# Tuning a minibinder against a DUF4358 domain

A methionine sits on a helix of our target, the DUF4358 domain-containing protein from a Bacillota bacterium. Around it gather leucines, a tyrosine and an aspartate from the starting design, an 86-residue minibinder. All structures and binding effects here are computed, not measured.

Target: MRLRKMRFLGLLMIILLLSGCRQQSSYDLQAAECAAVLAEKIPFADTLSPLSKEMGLVLYPVAAEDVAEHSIYVSTGATAEEIAVFAAVDSEAAERVKSAVLQRVEEQKASYAAYRPAELPKLEEPYLQVAGSHVIFCVSDHNDQVNKIVEQLLYGKEER

Starting binder: QRRNENVDEAFEKLYNALFKDDDDDDFEKYLAAFGPRDRHRIRQYIKLMKRYVRRRRRRGDDDDDDDIRADLEQLMRLMKKLLYSN

Modelled complex:
């Protein structure tokens, strides 16, 4: 009985540590940090400006209860360039947020087709990734650079 | 006559109309100061700002008016950058 209790407590401690570590990468990404790094590092053609929390939720057809944190940067509208990073409340909410992002992409394609069709390539293949409960979206000419930065933010911390 | 001076007056009138959120406002009357291509983008900004003001005010909190002013001013600055950079 004494030996079995010590092994059980040791296994429970290991399970708790592994469970905590397994979830770390999906909860360590800060939406504001990710968006700010993208806004700083990506050579956007237009000027990007952050939106307030409330204005950002109007821009996307998302349910407020699905989003724990978000950070959104928009261009002047002269380009379709944009950053939106969402921390959803769970993985099912993240899929609903992704669907809302795709709905906004279709609306932006329709708008820019009439206004400035040279922007359509950015909207046809935007950067969009779901990582755990996070949705990372960026409209730019620089998807390879965006992916490199996002991978560093998601996985680089685990190597350090 | 400088287009910028007429545009600035149109923005001020748009800002005041959007902040009041009068259901009967005809925002098309303010678009005359802008070129035809720019009117499409300005209508998109107007739609966004109207939706925003209405969502904030459904909560019925008078403290929201200062935040609403700040957000409308930010969007007006973005719209001005669009028009003046073209």
């Amino acid at each position: 009985m004494r030996l079995r209790k010590m092994r059980f407590l040791g296994l429970l401690m290991i399970i708790l540590l592994l469970s905590g570590c397994r979830q770390q990468s999906s909860y360590d990404l800060q939406a504001a940090e990710c968006a700010a790094v993208l806004a700083e590092k990506i050579p956007f053609a237009d000027t990007l400006s952050p939106l307030s929390k409330e204005m950002g939720l109007v821009l996307y057809p998302v349910a407020a209860e699905d989003v724990a944190e978000h950070s959104i940067y928009v261009s002047t509208g002269a380009t379709a360039e944009e950053i939106a990073v969402f921390a959803a409340v769970d993985s099912e909410a993240a899929e609903r947020v992704k669907s809302a992002v795709l709905q906004r992409v279709e609306e932006q394609k329709a708008s820019y087709a009439a206004y400035r069709p040279a922007e359509l390539p950015k909207l046809e293949e935007p950067y969009l990734q779901v990582a755990g409960s996070h949705v990372i979206f960026c409209v730019s000419d620089h998807n390879d650079q965006v992916n490199k930065i996002v991978e560093q933010l998601l996985y680089g911390k685990e190597e350090r | 006559q400088r287009r910028n001076e007429n545009v600035d007056e149109a923005f001020e009138k748009l800002y005041n109309a959007l902040f009041k959120d009068d259901d009967d406002d005809d925002f098309e009357k303010y678009l005359a100061a802008f070129g035809p291509r720019d009117r499409h983008r300005i209508r998109q900004y107007i739609k966004l700002m109207k939706r925003y003001v209405r969502r904030r005010r459904r909560r019925g909190d008078d403290d929201d008016d200062d935040d609403i002013r700040a957000d409308l001013e930010q969007l007006m600055r973005l719209m001005k950058k669009l028009l003046y950079s073209n």

Each step tests one mutation against the current lead, initially the starting design. Residues are the binder's unless marked as the target's.

## 1. Q74→E

Does binding get better or worse with Q74→E?

Prediction: Much worse, most likely. Q74, on helix 4, hydrogen-bonds to the backbone of target P50, while the variant finds no reliable pose. Proline's backbone can only accept a hydrogen bond, so glutamate probably fails because it cannot donate one.

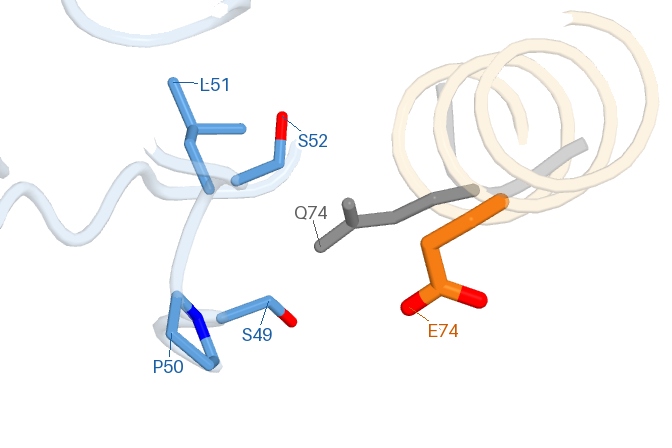
Q74→E near target S49, P50, L51 and S52, with the old side chain gray, the new one orange and target residues blue. In every panel, a dashed line is a polar contact in that particular model; the discussion ignores those that don't recur across predictions.

## 2. R41→V

Is R41→V worth making?

Prediction: Probably, yes; a gain is expected. On helix 3, R41 hydrogen-bonds to target S111 and Y112 and lies against target Y112 and Y115. Valine keeps only the Y115 contact.

The binder shifts, and H40, Y45 and L48 lose contacts. In exchange, R37 reaches target A114, and the backbones of R37 and D38 hydrogen-bond to target Y115. The compact valine may let the helix settle around that tyrosine. This becomes the current lead.

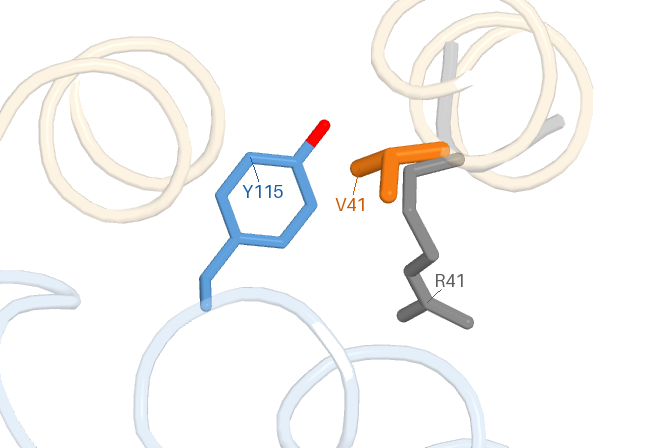
R41→V beside target Y115.

## 3. L72→A

Does L72→A improve binding, or is it a liability?

Prediction: It's a serious liability. L72, on helix 4, only grazes target M55, and alanine makes no lasting contact. The pose moves, and R37 and D38 lose their new contacts despite gains at H40 and Y45. Leucine may brace the binder's own helices.

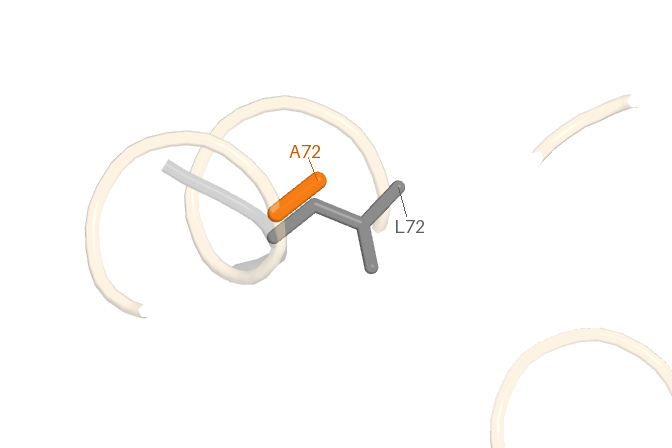
L72→A, with no target residue close enough to draw.

## 4. R56→H

Which way does R56→H move binding?

Prediction: Sharply down. R56, on helix 3, rests against target E54, a contact histidine loses. R59 gains a salt bridge to that glutamate, but R37 loses its backbone hydrogen bond to target Y115. Shorter and mostly uncharged, histidine seems a poor partner for this acidic spot.

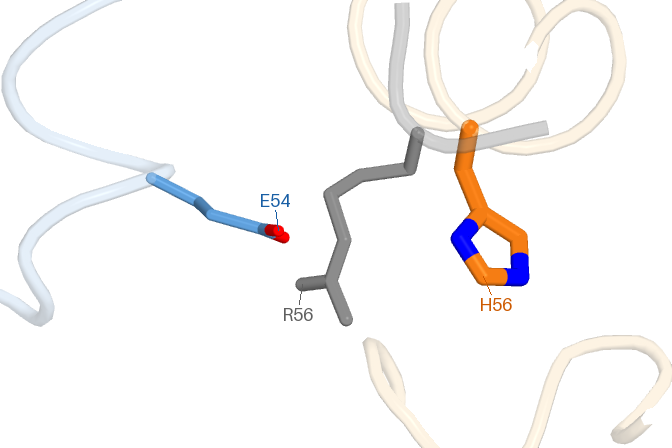
R56→H near target E54.

## 5. L78→I

Would L78→I pay off?

Prediction: Probably, with stronger binding expected. On helix 4, L78 touches target V74, T76 and G77. Isoleucine keeps V74 and T76, and S85 gains a hydrogen bond to target R116. Branching nearer the backbone may fit this surface better. The current lead now carries R41→V + L78→I.

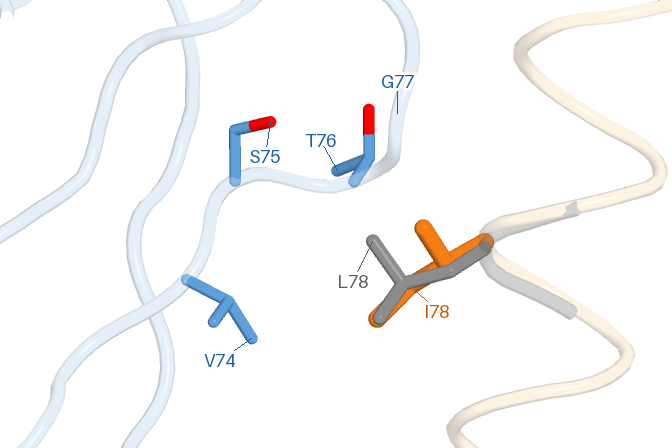
L78→I beside target V74, S75, T76 and G77.

## 6. A33→E

Is A33→E a help or a hindrance?

Prediction: A major hindrance. Neither side chain at this loop position holds a target contact. Yet R37's packing and D38's hydrogen bonds at target Y115 disappear, while L48 picks up target L59. The effect looks indirect, perhaps through the loop leading into helix 3.

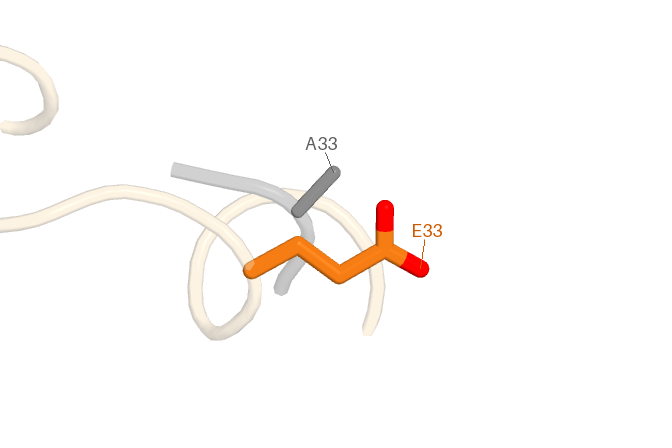
A33→E, with no target residue within drawing range.

## 7. R56→Y

Is binding stronger or weaker with R56→Y?

Prediction: Far weaker, most likely. Like histidine, tyrosine loses the contact with target E54, this time with no other contacts changing. Both results suggest this site prefers a long, flexible, positive side chain to a ring.

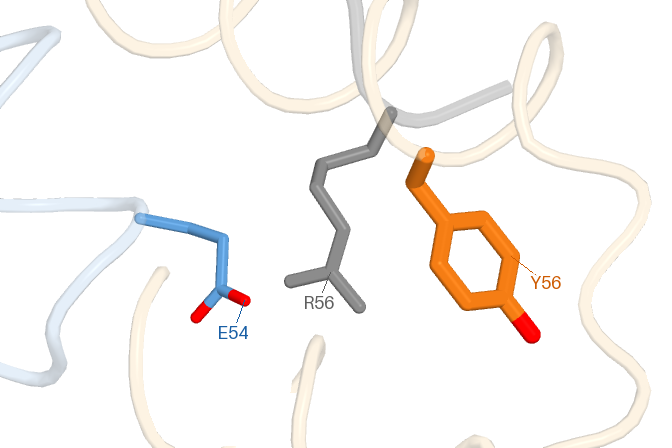
R56→Y near target E54.

## 8. R37→S

Is there a case for R37→S?

Prediction: Probably not; binding is expected to fall. R37, on helix 3, lies across target A114 and Y115, with its backbone hydrogen-bonded to the latter. Serine keeps none of this, and D38's backbone bond and V41's packing on that tyrosine also go. Arginine's long stem may steady the whole cluster.

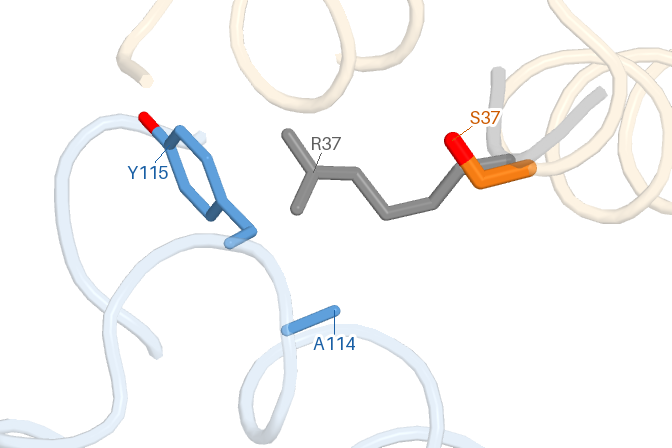
R37→S beside target A114 and Y115.

## 9. L82→F

Does L82→F help binding or harm it?

Prediction: Neither; it's about neutral. L82, on helix 4, nestles against target Y112 and Y115, its backbone hydrogen-bonded to target R116. Phenylalanine instead meets target T76 and A78 in a shifted pose.

R37 and D38 lose contacts, and R37 nears the like-charged target R116, but H40 gains hydrogen bonds to target S111. The trade appears even, and the current lead keeps leucine.

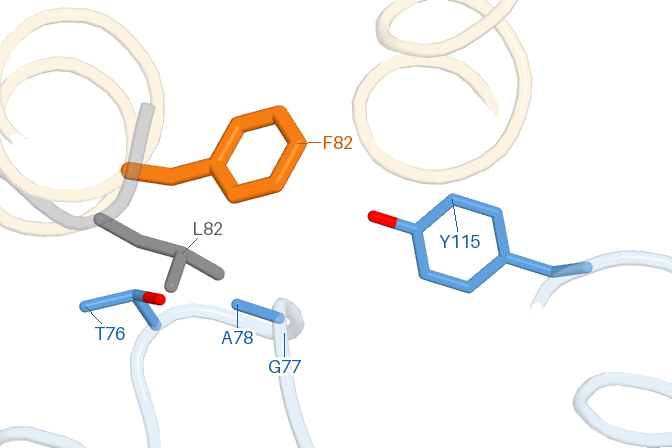
L82→F with target T76, G77, A78 and Y115.

## 10. L48→Q

Does binding rise or fall with L48→Q?

Prediction: It most likely falls steeply. L48, on helix 3, presses against target V58. Glutamine touches both V58 and L59 on the target, while Q44 loses its hydrogen bond to target S111. A polar amide probably suits this oily patch poorly, however much it touches.

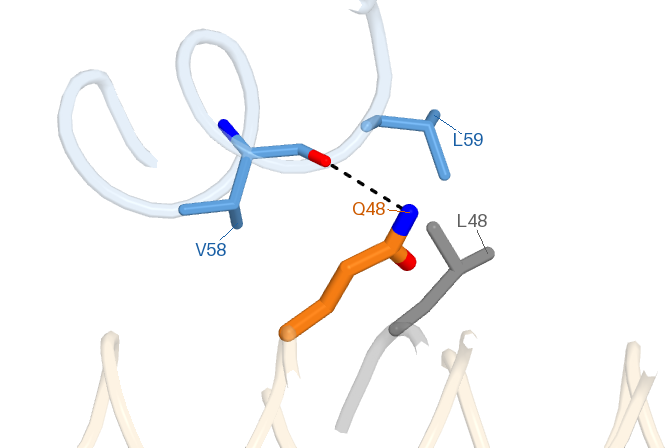
L48→Q against target V58 and L59.

## 11. Y52→W

Is Y52→W worth adopting?

Prediction: Probably not; a large loss is expected. Y52, on helix 3, covers target E54, M55 and V58. With tryptophan, no dependable pose emerges. Its double ring may be too bulky to fit against the target helix.

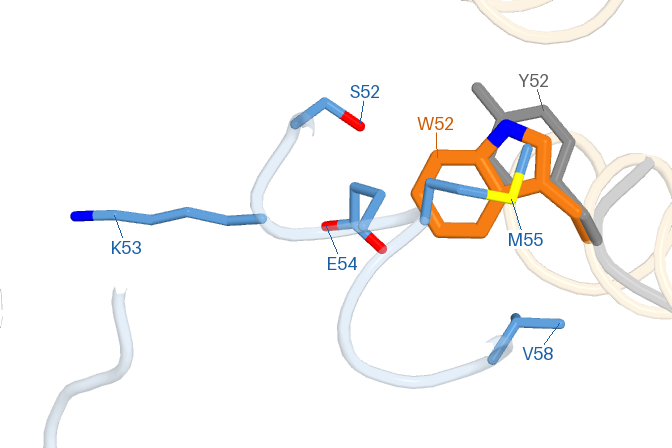
Y52→W near target S52, K53, E54, M55 and V58.

## 12. R51→Y

Is R51→Y an asset or a liability?

Prediction: A heavy liability. R51, on helix 3, hydrogen-bonds to the backbone of target V58, whereas the variant cannot be placed with confidence. Tyrosine can donate a hydrogen bond, but its rigid ring may not deliver it where arginine does.

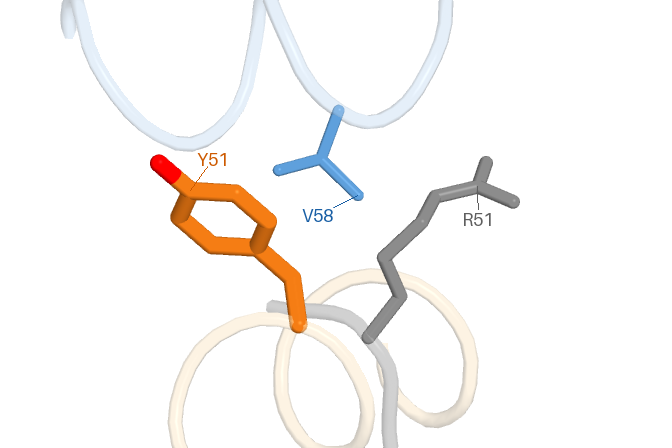
R51→Y near target V58.

## 13. Y52→V

Does Y52→V leave binding better or worse?

Prediction: Most likely neither. Valine gives up target E54 but keeps target M55 and V58. R55 gains a salt bridge to target E54, R56 a hydrogen bond to target S52, and Q74 contact with target M55, while I78 loses target V74. The position seems to tolerate shrinking better than growing. Tyrosine stays in the current lead.

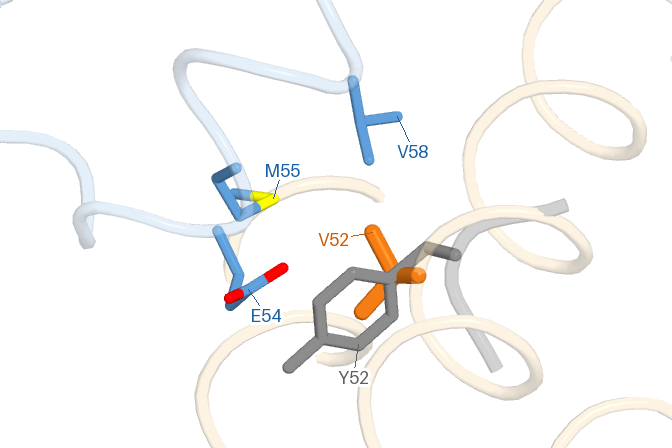
Y52→V beside target E54, M55 and V58.

## 14. L82→S

How about L82→S?

Prediction: Best avoided, as binding is expected to drop sharply. Serine loses leucine's contacts with target Y112, Y115 and R116, touching only target T76. The pose shifts much as with phenylalanine: H40 meets target S111, and D38 releases target Y115. Since phenylalanine is tolerated, the missing ingredient is probably hydrophobic bulk.

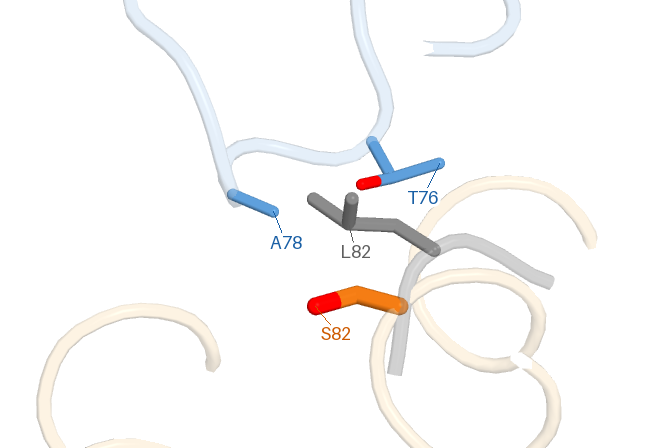
L82→S near target T76 and A78.

## 15. R51→F

Does R51→F strengthen binding or undermine it?

Prediction: It badly undermines it. As with tyrosine, no trustworthy pose appears. Phenylalanine's side chain cannot hydrogen-bond to the backbone of target V58, and together the variants suggest that arginine's flexible reach and charged tip matter.

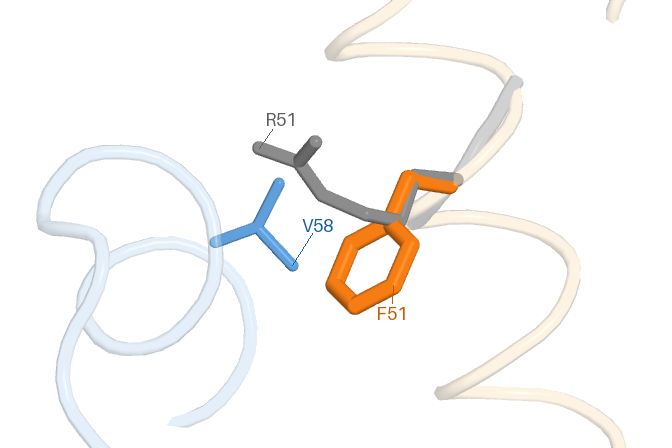
R51→F near target V58.

## 16. N86→H

Is binding better or worse with N86→H?

Prediction: Most likely unchanged. Both side chains merely brush target R116 from the binder's tail. Hydrogen bonds from Q44 to target S111 and from S85 to target R116 vanish without evident cost, so they may not explain steps 10 and 5. The current lead keeps asparagine.

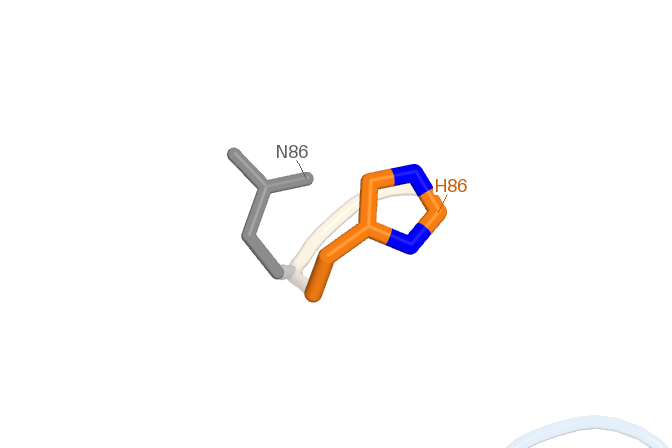
N86→H, with no target residue near enough to show.

## What this target wants

The best design carries R41→V + L78→I. It has a confidently modelled interface and is predicted to bind far better than the start.

Final binder: QRRNENVDEAFEKLYNALFKDDDDDDFEKYLAAFGPRDRHVIRQYIKLMKRYVRRRRRRGDDDDDDDIRADLEQLMRIMKKLLYSN

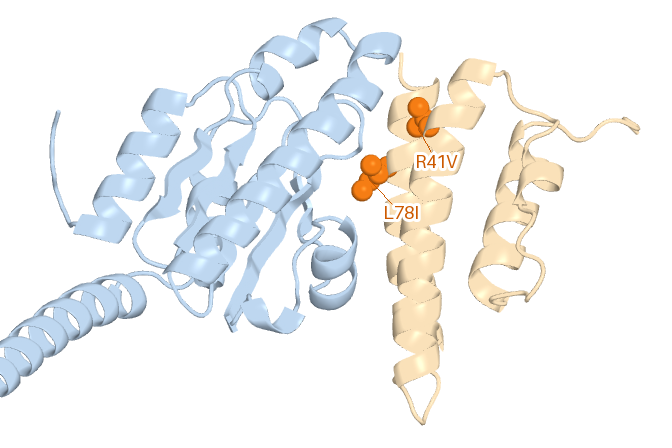
The final complex, target pale blue and binder pale orange, with side chains changed from the start as orange spheres.

Around target Y115, the predictions favor a compact valine at 41, a long arginine at 37 and hydrophobic bulk at 82, with D38 supplying hydrogen bonds. Against target V74 and T76, they prefer isoleucine to leucine at 78.

At the patch formed by target M55 and V58, they favor leucine at 48 and either tyrosine or valine at 52. Nearby, they favor R56 beside target E54, and R51 and Q74 as hydrogen-bond donors to the target's backbone.

They argue against rings at 51 or 56, tryptophan at 52, glutamate at 33 or 74, serine at 37 or 82, and glutamine at 48. Trimming L72 to alanine is also disfavored, even though it hardly meets the target.